The target is the bacterial phosphocarrier protein HPr.

Target sequence: MAENIKDIEVEIKNADGLHMRPAMQFVDIASKYDSGITVSNGESTVDAKSIMQVTMLAATCGTRLQIHIEGEDAEDAAEDLRQLVEDKMFDEPAGAPSGDDGRNN

Starting nanobody, numbered sequentially along the chain: QVQLQESGGGLVQAGGSLRLSCAASGSTFTFDVMGWYRQAPGKEREFVAAIVSDGTTNYRDSVKGRFTISRDNAKNTVYLQMNSLKPEDTAVYYCAASLITRPGSYDYWGQGTQVTVSS

Here is the predicted structure of the unmutated complex.
Amino acid sequence: MAENIKDIEVEIKNADGLHMRPAMQFVDIASKYDSGITVSNGESTVDAKSIMQVTMLAATCGTRLQIHIEGEDAEDAAEDLRQLVEDKMFDEPAGAPSGDDGRNN
Amino acid sequence: QVQLQESGGGLVQAGGSLRLSCAASGSTFTFDVMGWYRQAPGKEREFVAAIVSDGTTNYRDSVKGRFTISRDNAKNTVYLQMNSLKPEDTAVYYCAASLITRPGSYDYWGQGTQVTVSS
Repeated sequence: MAENIKDIEVEIKNADGLHMRPAMQFVDIASKYDSGITVSNGESTVDAKSIMQVTMLAATCGTRLQIHIEGEDAEDAAEDLRQLVEDKMFDEPAGAPSGDDGRNN
Repeated sequence: QVQLQESGGGLVQAGGSLRLSCAASGSTFTFDVMGWYRQAPGKEREFVAAIVSDGTTNYRDSVKGRFTISRDNAKNTVYLQMNSLKPEDTAVYYCAASLITRPGSYDYWGQGTQVTVSS
């Protein structure tokens, strides 16, 4: 089987953002997969399997992260990470809406 | 073998400045990322600032414009210039470094240096 590449974008939706506890959850999931996984906030690109590097993104509620996954299990890794970040929101309270529907600027 | 040693902490009045330094020692190469974290009593350790070996930087939002990270790759040393300090910045500051290897990454932590900002 050829290697797979999966690129997804996720939005941090929990109020407190990607602090140590959610970062540990992210790294734990990323580490379950053989794929290489990198995460970018548009300025820095980090190894998703390093707690230090993931926390250094300083992602706050509303931050969009680009996740690049390369390997045979990339599809499964992408879905697990998407669910953690967007569906489960790291099991933390949701933040204030960060979308722009014409109210914030 | 690898050791990170912080220095430059202390007591300072609000509005003041401090400069933290962290030297890495051992037989290792240039770290891919070096940075600073902090932990106040009863709180979780939190990210402050990081700098990649290529000079790219990232900061916690609450310190942007007040703190500046820099590094000297030849000395494996990272610095944190902290200006306009606030009582909320009071914490133990930890140096951290990450080395990317073929199977993954290796993270190292220093012992910490106390920064106390009095009002």

All structures and binding effects described here are computed predictions; none is measured.

## Step 1: V33I + S98M

V33I + S98M is predicted to be deleterious. In the starting nanobody, CDR1 Val33 rests against target Met52, Gln53 and Met56, while CDR3 Ser98 contacts target Met52 and hydrogen-bonds to Gln53. The variant cannot be placed reliably on HPr. Crowding or the missing hydroxyl could be responsible, but the two mutations are not separated.

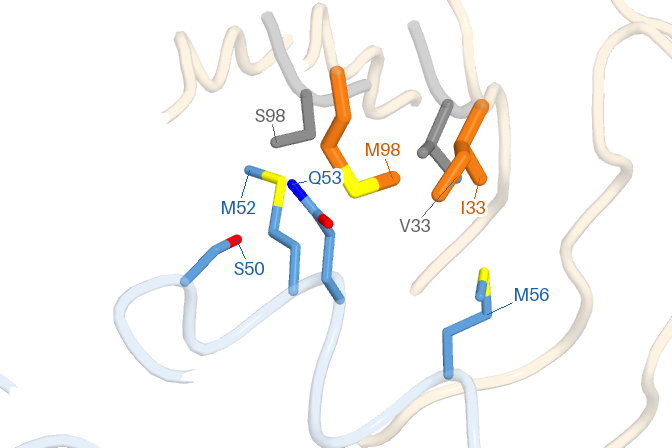
V33I + S98M beside target Ser50, Met52, Gln53 and Met56, with old side chains gray, new ones orange and target residues blue. These views use one predicted model apiece and draw its polar contacts as dashes; the text goes by what most predictions agree on, which may be fewer bonds.

## Step 2: S105Y

S105Y is inferior to the start by the score. Ser105 in CDR3 hydrogen-bonds to target Asp47 and Gln53; with tyrosine, the binding mode becomes uncertain. Tyrosine keeps a hydroxyl but probably holds it too far out to serve the same partners.

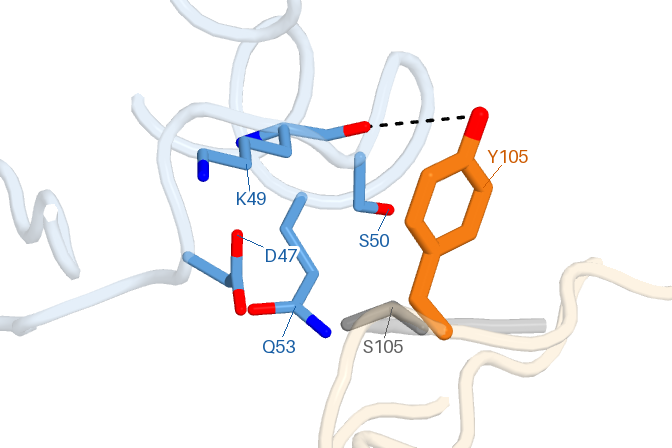
S105Y with target Asp47, Lys49, Ser50 and Gln53.

## Step 3: S98Y

The predicted effect of S98Y is negative, so the start remains the best design so far. No dependable complex emerges. An aromatic ring likely cannot reproduce the short reach from binder Ser98 to target Gln53.

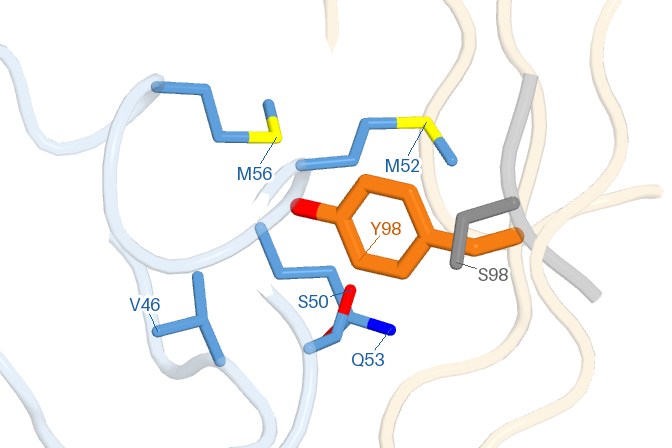
S98Y with target Val46, Ser50, Met52, Gln53 and Met56.

## Step 4: S53I

S53I is predicted to be beneficial and is carried forward. Neither serine nor isoleucine at this CDR2 position makes a consistent contact with HPr. Elsewhere, binder Ile100 gains a contact with target Gln53, so the benefit may be indirect.

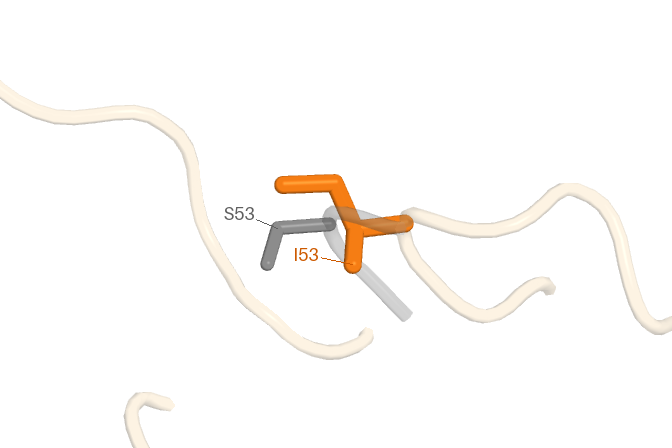
S53I, with no target residue near enough to draw.

## Step 5: V52L + S98V

V52L + S98V gives a large predicted loss against the S53I design. CDR2 Val52 only grazes target Ser44 and Met56, whereas binder Ser98 hydrogen-bonds to target Gln53. Valine's side chain cannot make that bond, which may explain why the variant has no settled orientation, though either mutation could contribute.

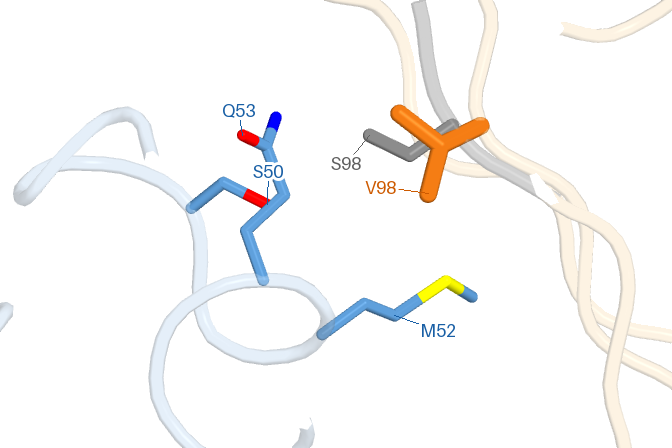
S98V with target Ser50, Met52 and Gln53.

## Step 6: G35R

G35R is predicted to be strongly deleterious. Gly35 in CDR1 lies just within reach of target Met52, and the arginine variant yields no trustworthy complex. Glycine probably leaves room for the methionine, which a long, charged side chain would take away.

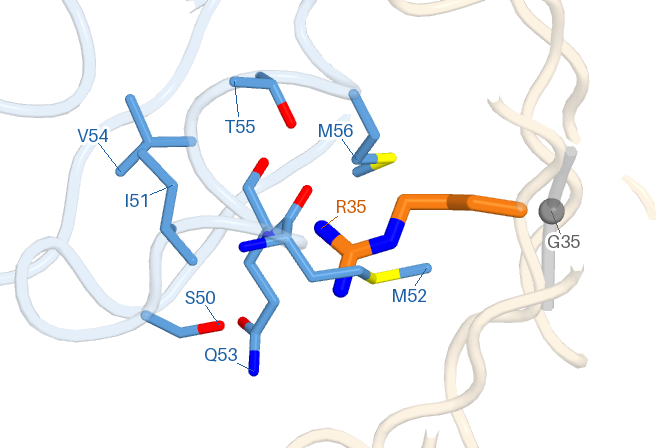
G35R laid onto the earlier design's pose, with target Ser50 through Met56.

## Step 7: A50L + G104A

A50L + G104A is far inferior by the score. CDR2 Ala50 sits against target Met56, and CDR3 Gly104 brushes target Asp47. The new contacts cannot be assigned with confidence. Leucine may crowd the methionine, or alanine may restrict the loop's backbone.

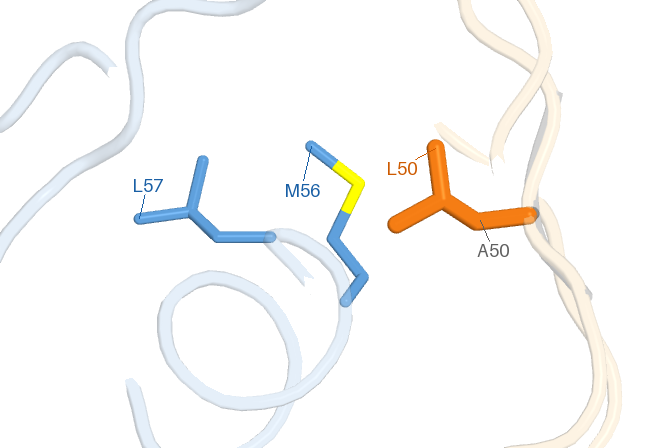
A50L superimposed on the earlier design's pose, with target Met56 and Leu57.

## Step 8: D107L

D107L has a strongly negative predicted effect. Asp107 in CDR3 hydrogen-bonds to target Ser50 and the backbone of Met52, and also lies against that methionine. Leucine is similar in size but has no side-chain acceptor, a likely reason the variant lacks a well-defined binding mode.

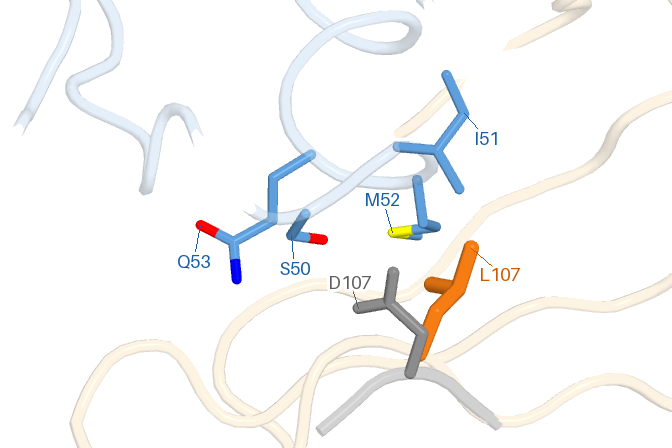
D107L laid onto the earlier design's pose, with target Ser50, Ile51, Met52 and Gln53.

## Step 9: A96Y

A96Y brings a large predicted loss. Ala96, at the base of CDR3, sets its methyl group against target Met52. The tyrosine variant cannot be positioned reliably, suggesting that this space is too tight for a ring.

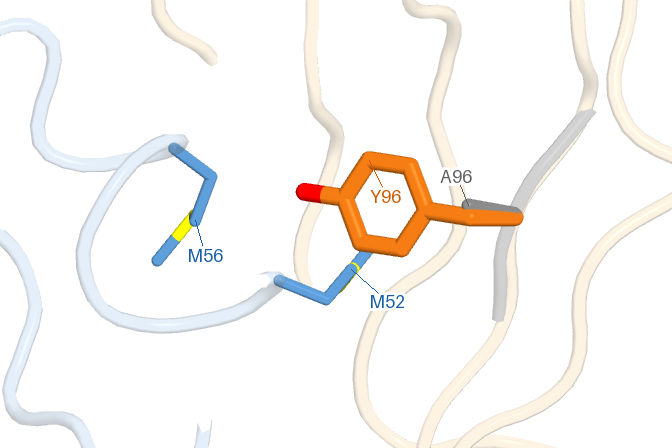
A96Y superimposed on the earlier design's pose, with target Met52 and Met56.

## Step 10: G35Y + A96R

G35Y + A96R is predicted to be highly deleterious, leaving the S53I variant as the best design so far. Both original residues are small and border target Met52. Enlarging them gives no credible arrangement, consistent with the crowding inferred at each position alone.

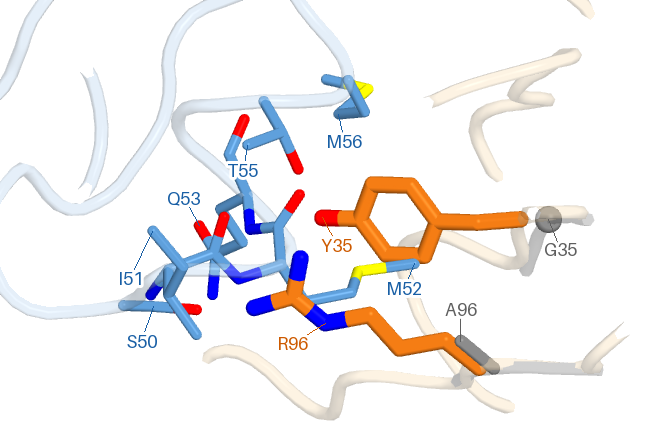
G35Y + A96R laid onto the earlier design's pose, with target residues including Met52, Thr55 and Met56.

## Step 11: V52L + P103E

V52L + P103E is superior by the score, and both mutations are kept. Binder Leu52 now rests on target Met56, which the shorter valine hardly reached, while binder Asp107 loses its packing against target Met52. CDR3 position 103 has no persistent target contact as proline or glutamate.

Added hydrophobic contact is a plausible explanation, although neither mutation is tested alone. Because leucine is tolerated here, S98V becomes the likelier cause of the loss in step 5.

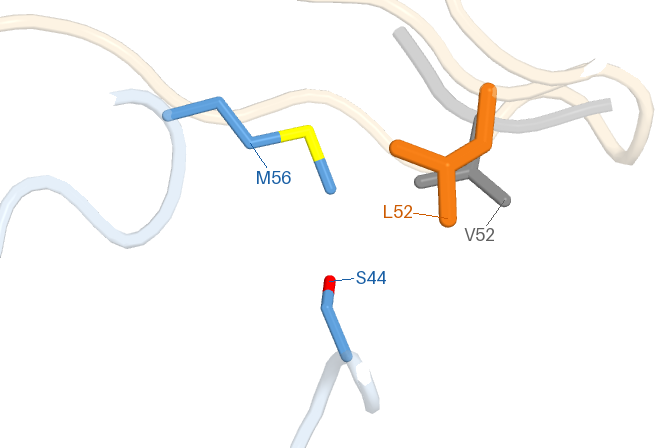
V52L with target Ser44 and Met56.

## Step 12: I100Y

I100Y is a predicted loss against the step 11 design. Either side chain at this CDR3 position contacts target Gln53, but in the variant, framework Tyr37 no longer nestles against target Thr55. The larger ring may shift how the nanobody sits.

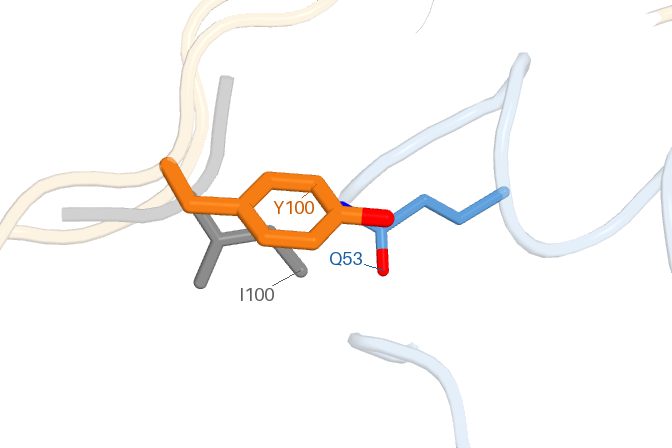
I100Y with target Gln53.

## Step 13: S98G

For S98G, the predicted effect is strongly negative. Glycine removes the hydroxyl that bonds to target Gln53, and the complex becomes uncertain. Since both smaller and larger replacements fare worse, serine's hydrogen bond is a better common explanation than size alone.

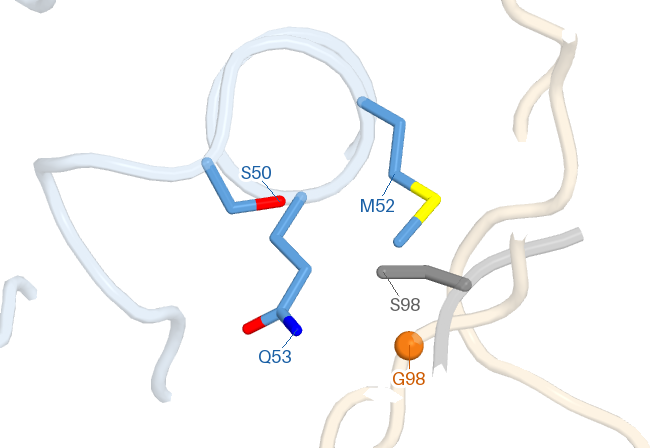
S98G with target Ser50, Met52 and Gln53.

## Step 14: G35I

By the score, G35I is far inferior to the best design so far. Binder Ile35 makes close contact with target Met52, as binder Asp107 and Trp109 now also do. However, Asp107 loses its hydrogen bond to that methionine's backbone, binder Val33 loses contact with the same residue, and binder Tyr37 loses its packing against target Thr55. Filling the space seems to displace the methionine, even with a hydrophobic side chain.

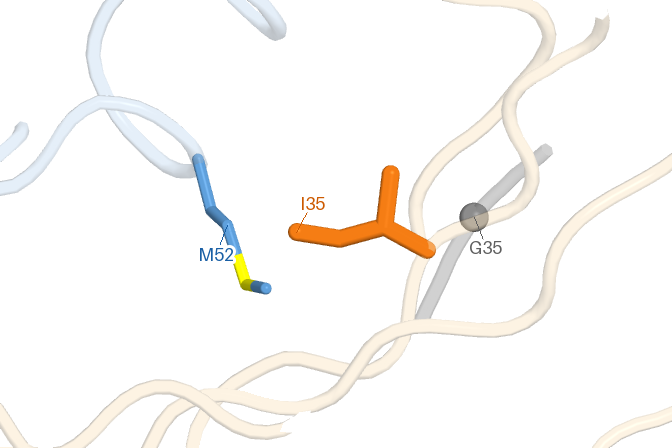
G35I with target Met52.

## Step 15: G104V + D107E

G104V + D107E is predicted to be strongly deleterious. Binder Gly104 skims target Asp47, while binder Asp107 bonds to target Ser50 and the Met52 backbone. The variant's placement is unresolved. Glutamate keeps the charge but may overreach these partners, and valine may strain the loop; their effects cannot be told apart.

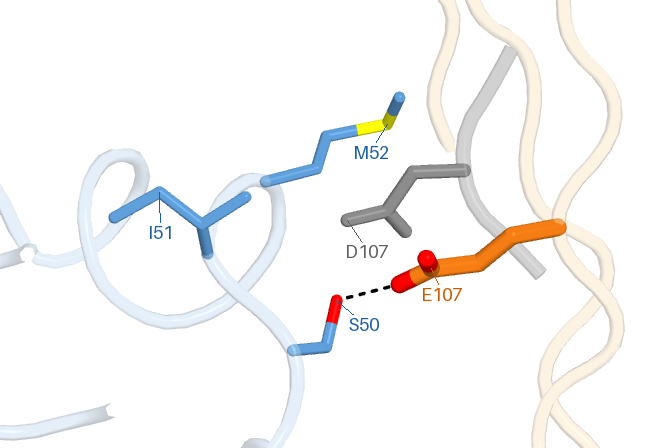
D107E with target Ser50, Ile51 and Met52.

## Step 16: A97R

A97R gives a predicted gain and is retained. This CDR3 position has only marginal contact with target Met52 before and after. Around it, binder Ser98 gains a hydrogen bond to target Ser50, and binder Asp107 and Trp109 close against target Met52. Binder Val33 and Tyr37 give up their packing against that methionine, and framework Arg45 loses contact with target Met20. The arginine probably acts indirectly, by adjusting how CDR3 meets HPr.

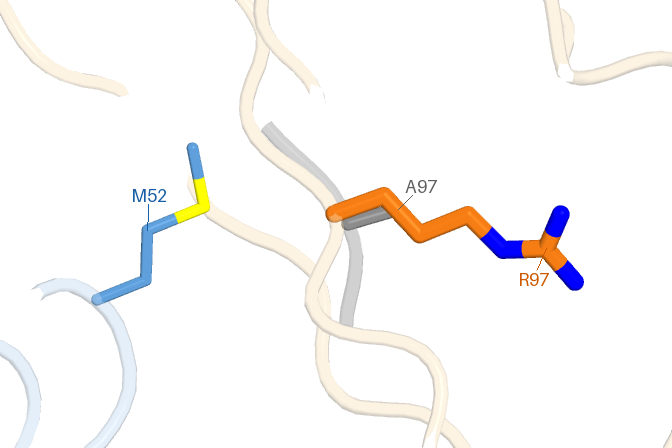
A97R with target Met52.

## Final design

The best design overall carries V52L + S53I + A97R + P103E and is predicted to be far superior to the start, with a confidently modelled interface.

Final sequence: QVQLQESGGGLVQAGGSLRLSCAASGSTFTFDVMGWYRQAPGKEREFVAAILIDGTTNYRDSVKGRFTISRDNAKNTVYLQMNSLKPEDTAVYYCARSLITREGSYDYWGQGTQVTVSS

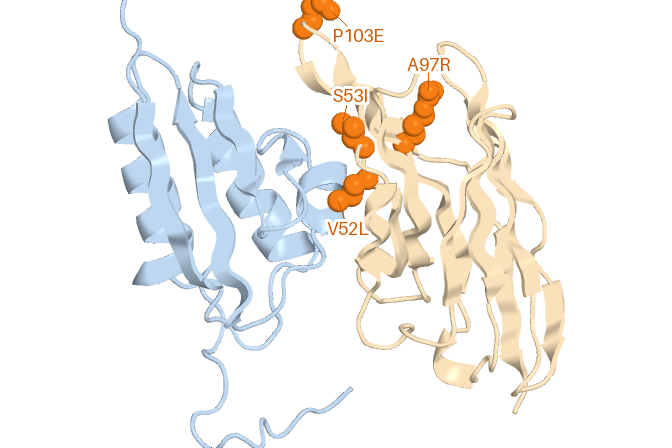
The final complex, with HPr pale blue, the nanobody pale orange and side chains that differ from the start as orange spheres.

## What HPr wants from a binder

The predictions favor a hydrophobic surface that leaves room for the target's helical Met52 and Met56. Binder Ala96 and Trp109 meet the first, with Gly35 apparently providing clearance. Binder Val33, Tyr37, Phe47, Ala50 and Leu52 surround the second, and both aromatic residues also cover target Thr55.

They also favor short polar side chains in CDR3: Ser98 bonds to target Ser50 and Gln53, binder Ser105 to target Asp47 and Gln53, and binder Asp107 to target Ser50 and the Ile51 and Met52 backbone. Further hydrogen bonds join framework Tyr37 to target Thr55 and the Met52 backbone, CDR2 Asn58 to the target Met56 backbone, and framework Glu44 to target His19 and the Met20 and Arg21 backbone.

The predictions disfavor bulk at binder positions 35 and 96, tyrosine at 100 or 105, and replacement of Ser98 or Asp107. They favor keeping this core and varying positions that have little direct contact with HPr, provided those positions are not supplying space for a target side chain.